The target was a DUF47 family protein from Methanomicrobia, possibly a single domain of it.

Target sequence: MREEKKEKKVSEIFLKTVNSFYKESATIFKECDEILDNYKKGKDITDDLNAFKLRRPSIFALIDGIFHKEVDLEDKLDRAGIEEEKREKMREFKNRFAGLSDEIDLFVLAELGIGI

Starting minibinder sequence: MSSSKEIEKFLKKAIEAAKKSNEEGRDFIIMYLSFLKEDPSLSDKNKERIDDVIDYVIENFLQ

Predicted complex (target, then binder):
Amino acid sequence: MREEKKEKKVSEIFLKTVNSFYKESATIFKECDEILDNYKKGKDITDDLNAFKLRRPSIFALIDGIFHKEVDLEDKLDRAGIEEEKREKMREFKNRFAGLSDEIDLFVLAELGIGI
Amino acid sequence: MSSSKEIEKFLKKAIEAAKKSNEEGRDFIIMYLSFLKEDPSLSDKNKERIDDVIDYVIENFLQ
């Protein structure tokens, strides 16, 4: 009973986050295009990633899942009944922004290891 | 992060962050911990500790 209630709450938060990612996808893609362009120019993107995380904390966690937690993400998507249209948007994001994958991983570890 | 002490320190930070955060910050914490607990390198004990923190945040800060 307690574990079922917790699982439902986690799924609700996950569903809300996926829906927000999809709804805001045009803006998210544009922001990440700019970040990737700066990265390709050799610029430090730490401030850009931090600003993105502060604007969209749970979506930033979802993006980490998209790049680094693929099996677990698919299981969560299946359990939440996420439509194929939204999954396609996530795959588009992963393919387009693969160049940011390592920087996002290092940034998340630094944030959690240092605090914020 | 090879020790239980490092996990415990991290989870204490997550609890304190949840107390100071708004709804979006708490959603971040829950989302991230729900991915982290599936890391196959974690012991069953540490997965349980992560689950306990998720429970705590849900029960104390979500409606």

All structures and binding outcomes below were computed, and none was measured.

Against the target, D27Q+I30L+S34Q+D55Q made for a much worse predicted binder than the starting design, which served as the parent. The parent's D27 and D55 formed salt bridges with target K16 and K6, its I30 lay against target I13, and its S34 hydrogen-bonded to target K76 through backbone. The candidate had no reliable docked structure and was dropped. Neutralizing acids that faced lysines was a plausible cost, though the blame could not be assigned to one swap.

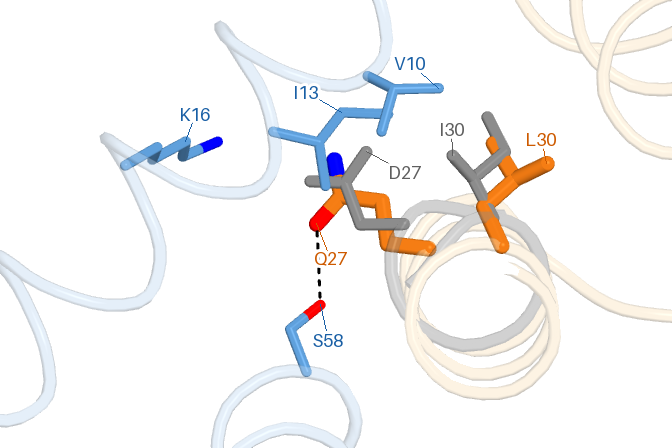
D27Q and I30L near target V10, I13, K16 and S58, with old side chains in gray, new ones in orange and target residues in blue. In every panel, a dashed line is a polar contact in that particular model; a bond that most other predictions lack is treated as absent in the text.

The F10W+Y32R+F35A+I58E change seemed to hurt predicted binding badly. In the parent, F10 touched target L112, Y32 covered target V108 and L112, F35 lay along the target's G65 to K76 stretch, and I58 rested on target K6 and K9. No convincing complex emerged. Trading hydrophobic groups for charges or a small methyl probably removed too much of the binding surface.

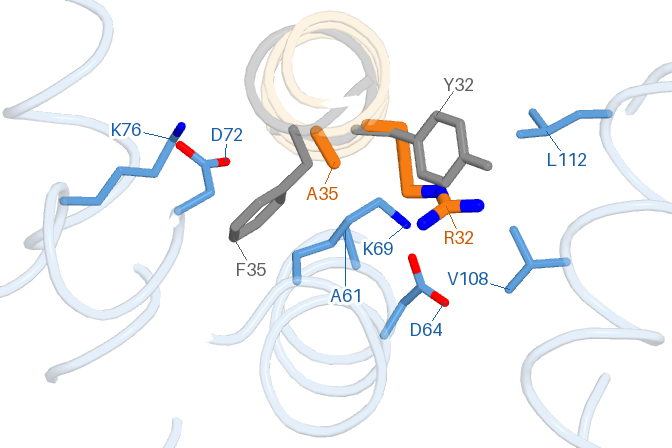
Y32R and F35A, laid onto the parent's pose, with target A61, D64, K69, D72, K76, V108 and L112.

With M31Q applied, binding was predicted to be reduced. The binder's M31, on helix 2, had nestled among target I13, F14, T17 and L62, and with glutamine there the binder's placement became uncertain. The two side chains are similar in length, so the likely problem was burying a polar amide in a largely hydrophobic pocket.

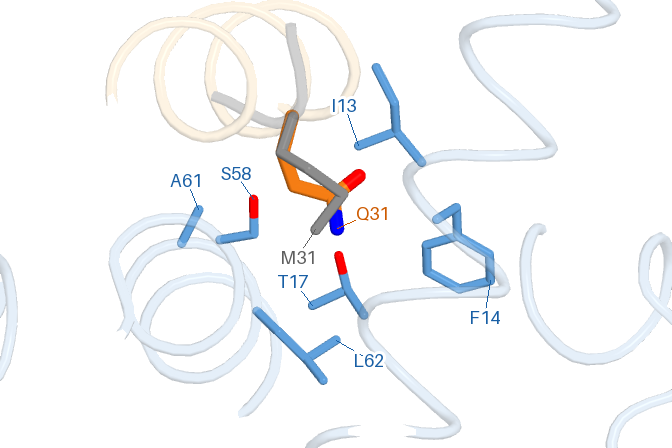
M31Q with target I13, F14, T17, S58, A61 and L62.

In the D27M variant, the binder's modelled hold on the target was weaker. Methionine kept the aspartate's contact with target I13 and reached target S58, while binder F10 picked up target I114. The salt bridge to target K16 was gone, however, and the added packing apparently did not pay for it.

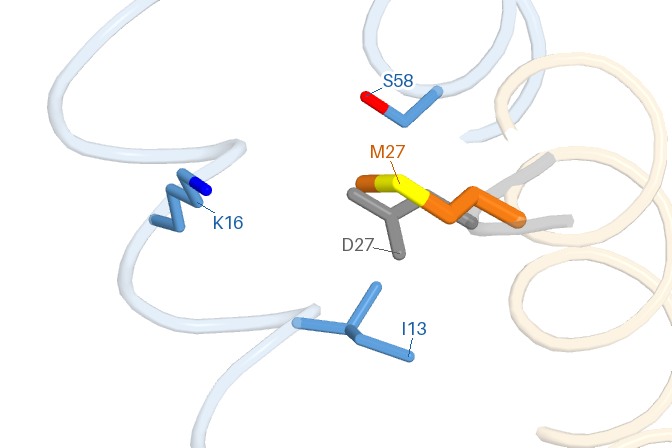
D27M with target I13, K16 and S58.

Against the target, E23M made for a worse binder in the prediction. Binder E23, one helical turn from D27, had also paired with target K16, whereas methionine found no lasting partner. Together with D27M, this suggested that the lysine was best met by negative charge.

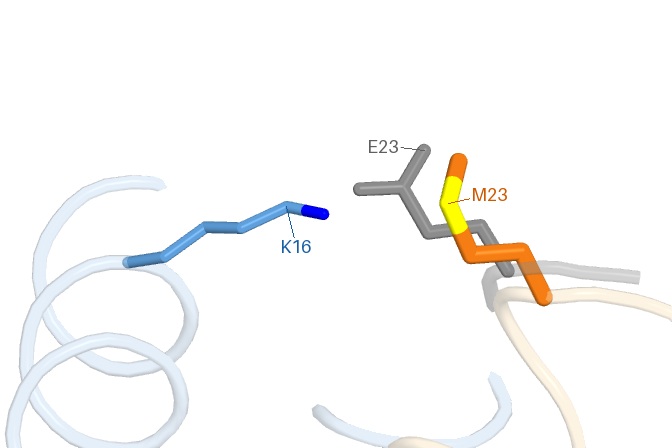
E23M with target K16.

The F10K+F35L+E38R+I58Y change seemed to do considerable harm to computed binding. The parent's E38 sat close to target D72, so arginine might have relieved a repulsion. But the candidate also put a charge against target L112 at binder position 10, shrank the broadly packed F35, and placed a bulky ring at 58, beside target K6 and K9. Without a trustworthy pose, these effects could not be separated.

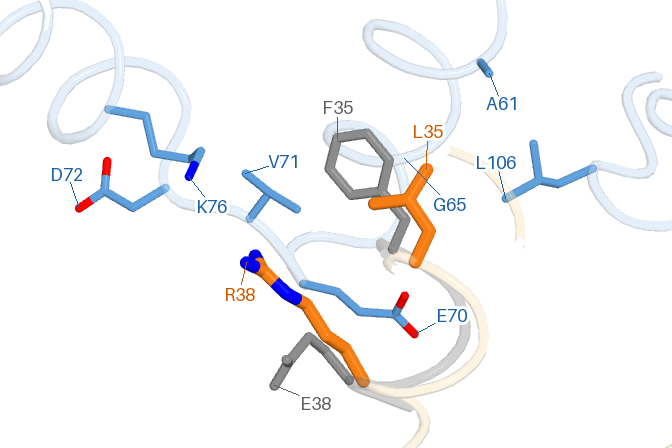
F35L and E38R with target A61, G65, E70, V71, D72, K76 and L106.

With Y32T applied, predicted binding was roughly maintained. The binder's tyrosine had touched target V108 and L112, and the smaller threonine kept only L112. The ring and its reach to V108 therefore looked dispensable, but with no clear gain the parent stayed.

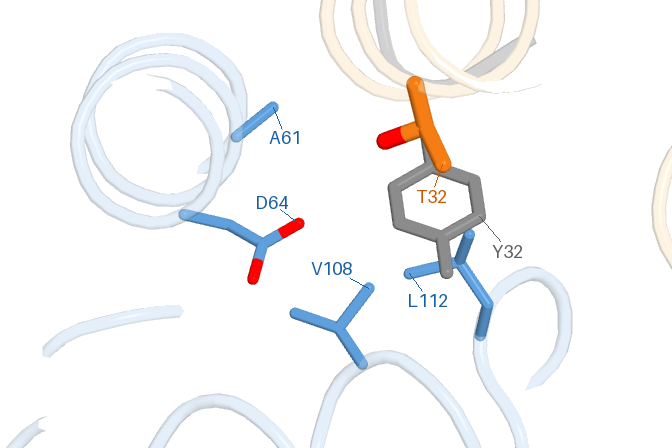
Y32T with target A61, D64, V108 and L112.

In the F10N+I30K+I54T+D55G variant, the expected hold on the target was far weaker, and the binder had no well-defined position. Polar or charged groups replaced the binder's hydrophobic contacts with target L112, I13 and K6, and glycine removed a salt bridge to K6. Glycine may also have loosened binder helix 3, while the new lysine faced an already positive target helix.

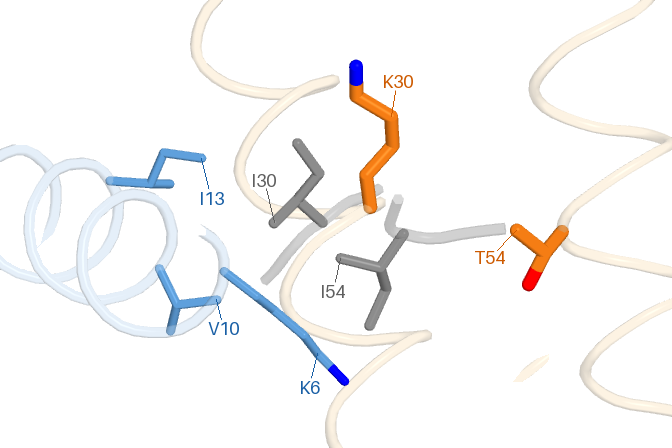
I30K and I54T with target K6, V10 and I13.

Against the target, I58Q made for a much poorer predicted binder. The isoleucine, on binder helix 3, had packed against target K6 and K9, and this swap alone left the docking uncertain. Lysine has a long hydrocarbon stem beneath its charge, and those stems probably suited a hydrophobic neighbor better than an amide.

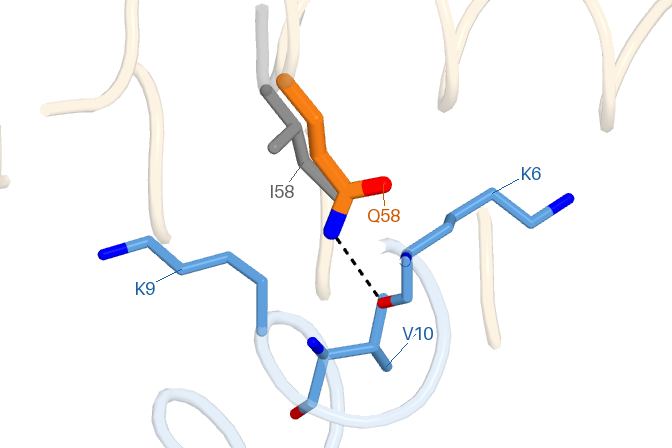
I58Q with target K6, K9 and V10.

The E24R+F35I+I54A+Q63E change seemed to hurt modelled binding. Binder R24 gave up the glutamate's packing on target P57 and only grazed target S58. Binder I35 kept target G65 and K69 and reached F14 and A61, but let go of D72, L73 and K76. Binder positions 54 and 63 lost touch with target K6 and K9, respectively. A new salt bridge from binder E38 to target K76 apparently could not offset these losses, and the starting design remained the parent.

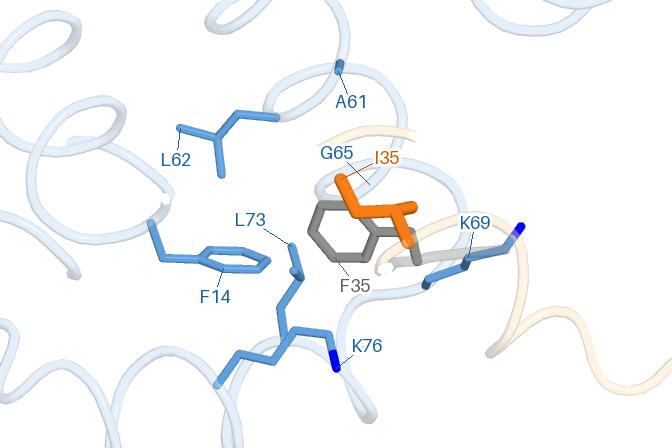
F35I with target F14, A61, L62, G65, K69, L73 and K76.

With F28G applied, binding was predicted to be greatly enhanced. The phenylalanine, in binder helix 2, had pressed on target P57, A61 and L112, while glycine only skimmed P57, S58 and A61. Contacts alone did not explain the gain. One reading was that the ring had acted as a wedge, and that removing it let the helix sit more comfortably, despite glycine's usual cost to helix stability. This candidate became the parent.

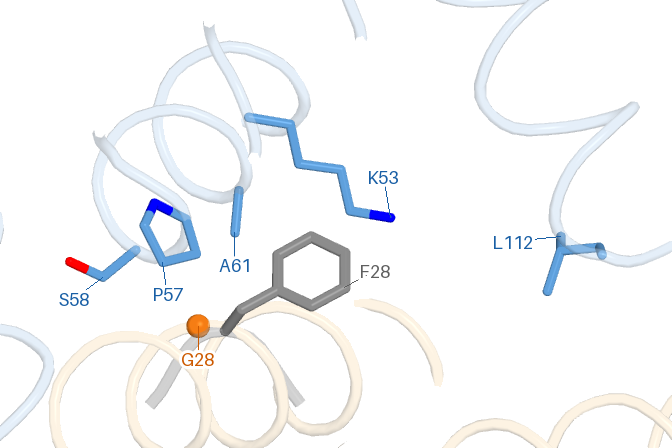
F28G with target K53, P57, S58, A61 and L112.

In the I30V variant, the binder's computed hold was essentially unchanged. Valine, shorter by one carbon, still packed on target I13, and binder L62 exchanged packing on target K9 for a backbone hydrogen bond. Either branched side chain seemed adequate, and the parent was kept.

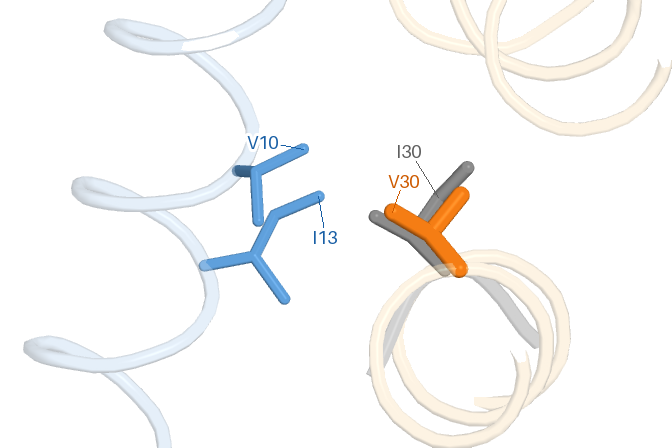
I30V with target V10 and I13.

Against the target, M1I+G28L+M31Y+S34W made for a far worse predicted binder. Binder L28 met target P57, Y31 spread from the I13 pocket toward target S58 and A61, and W34 packed on target V10 and K76, which serine had only brushed. But the binder shifted: its E23 lost the bridge to target K16, and its F35 left target D72 and L73. Binder position 1 also lost target I114. The combined bulk on helix 2 may have pushed it out of place, so the new contacts brought no net benefit.

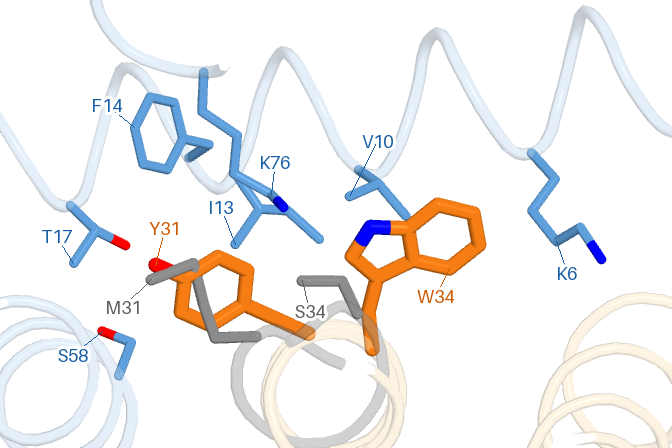
M31Y and S34W with target K6, V10, I13, F14, T17, S58 and K76.

The D27E+I30V+M31L+D55E change seemed to help predicted binding. The longer binder E27 kept its salt bridge to target K16 and its packing on I13, and now packed on K16 as well. Binder L31 held target I13, F14 and T17, though not L62, and V30 stayed on I13. Binder E24 gained a hydrogen bond to target S58, and Y32 reached target D64.

There were losses too. Binder E55 and E23 no longer bridged to target K6 and K16, respectively, and F35 left target K69 and D72. I30V had been neutral alone, so the benefit probably came from the other swaps or the combination. All four passed into the new parent.

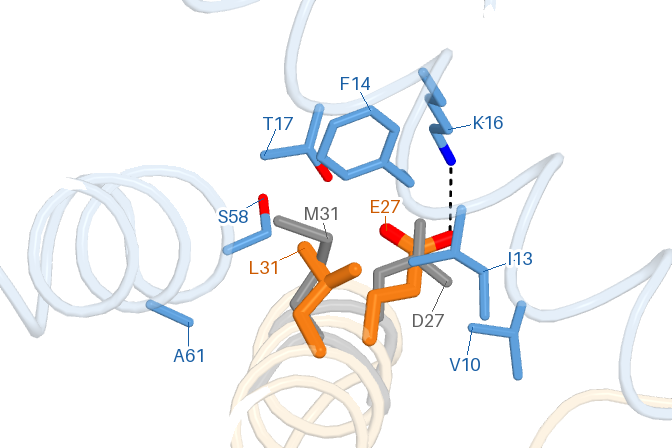
M31L and D27E with target V10, I13, F14, K16, T17, S58 and A61.

With E24V+G28F+Y32L+D51G applied, binding was expected to be sharply reduced. Binder V24 still touched target P57 but could not hydrogen-bond to S58, and G51 lost the salt bridge to target K6. Of the tyrosine's target partners, D64, V108 and L112, binder L32 kept only V108. The restored F28 packed on target K53, P57 and A61. The result fitted the idea that bulk at binder position 28 was unwelcome, although the lost polar contacts could also have mattered.

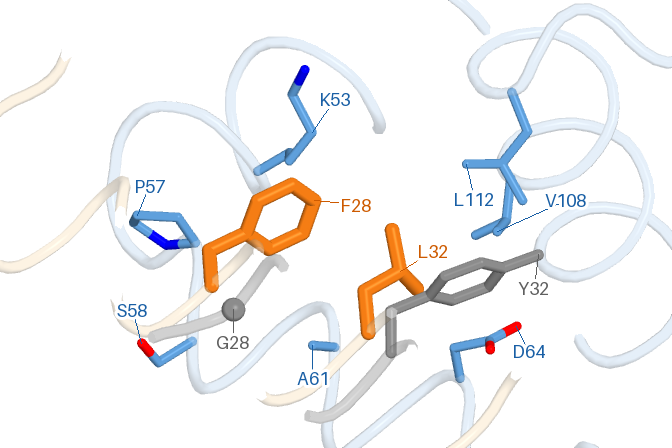
Y32L and G28F with target K53, P57, S58, A61, D64, V108 and L112.

In the M1S+I7L+F10Y+E24D variant, the binder's predicted hold was stronger. Binder positions 1 and 7 had no stable contact with the target before or after, and Y10 lay on target L112 as phenylalanine had. The shorter binder D24 kept target P57 and the hydrogen bond to S58, and added one to the S58 backbone. Binder E23 regained target K16, while F35 moved from target F14, L62 and V71 back to K69 and D72. The extra hydrogen bond was a plausible contributor, but E24D was not tested alone. The whole set was carried forward.

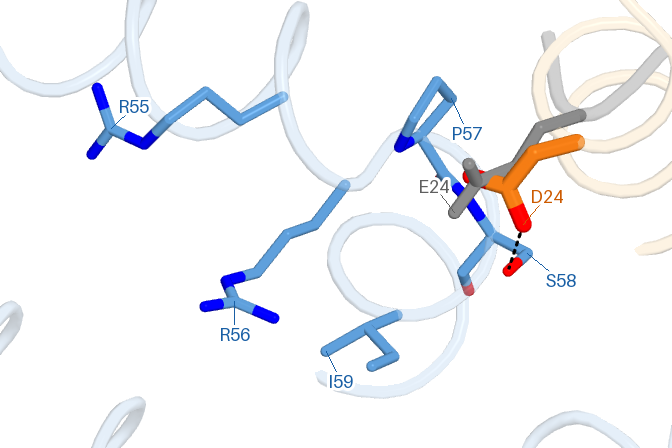
E24D with target R55, R56, P57, S58 and I59.

Against the target, F35W+D39P+E55I+E59D made for a binder predicted to be about as good as the parent. Binder W35 kept target G65 and K76, traded K69, D72 and L73 for F14 and V71, and hydrogen-bonded to the A61 backbone. Binder P39, in a loop, gained contact with target E70, and E38 moved away from the like charge of target D72. Binder positions 55 and 59 gave up hydrogen bonds to the target's M1 backbone, with I55 packing on target R2 and K6 and D59 pairing with target K5. Gains and losses apparently balanced, and the parent stayed.

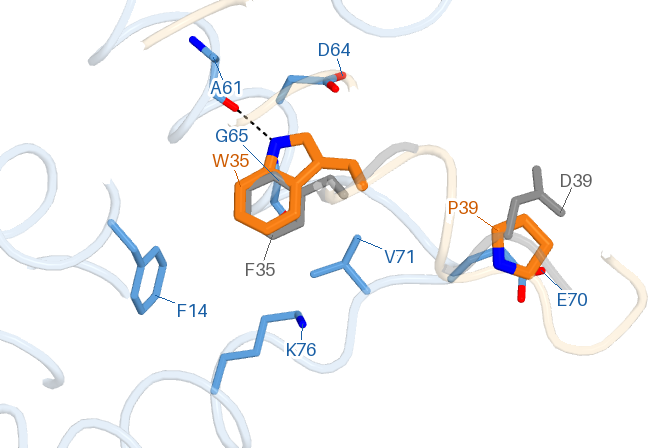
F35W and D39P with target F14, A61, D64, G65, E70, V71 and K76.

The best design overall thus carried M1S+I7L+F10Y+E24D+D27E+F28G+I30V+M31L+D55E. It was predicted to bind far better than the start, with a confidently modelled interface.

Final sequence: SSSSKELEKYLKKAIEAAKKSNEDGREGIVLYLSFLKEDPSLSDKNKERIDDVIEYVIENFLQ

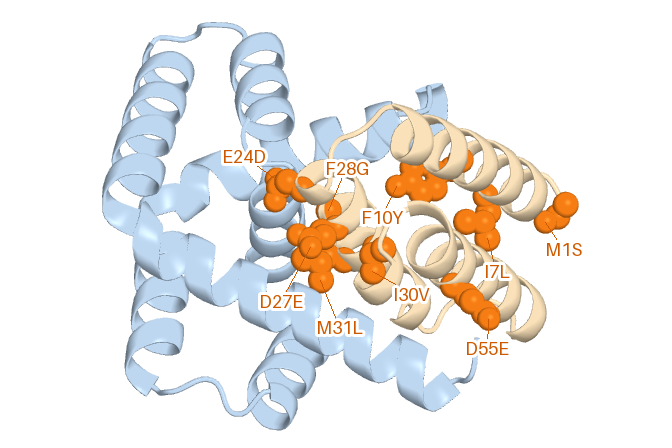
The whole final complex, with the target in pale blue, the binder in pale orange and side chains that differ from the start as orange spheres.

For this target, the predictions favored an interface carried by binder helix 2 and supported by helix 3. They preferred hydrophobic residues at binder positions 30 and 31, against the target's I13, F14 and T17 patch, and isoleucine at 58, against target K9. A large aromatic at binder 35, near target G65 and K76, appeared in all the best designs, though it was never swapped alone. Acids suited binder 23 and 27, facing target K16, and the best design had a short acid at 24 that hydrogen-bonded to target S58. Binder 32 tolerated a smaller residue.

The clearest single gain came from glycine at binder 28, opposite target P57 and A61. The predictions argued against bulk there, against polar amides at binder 31 and 58, and against trading the acids facing target K16 for hydrophobic side chains.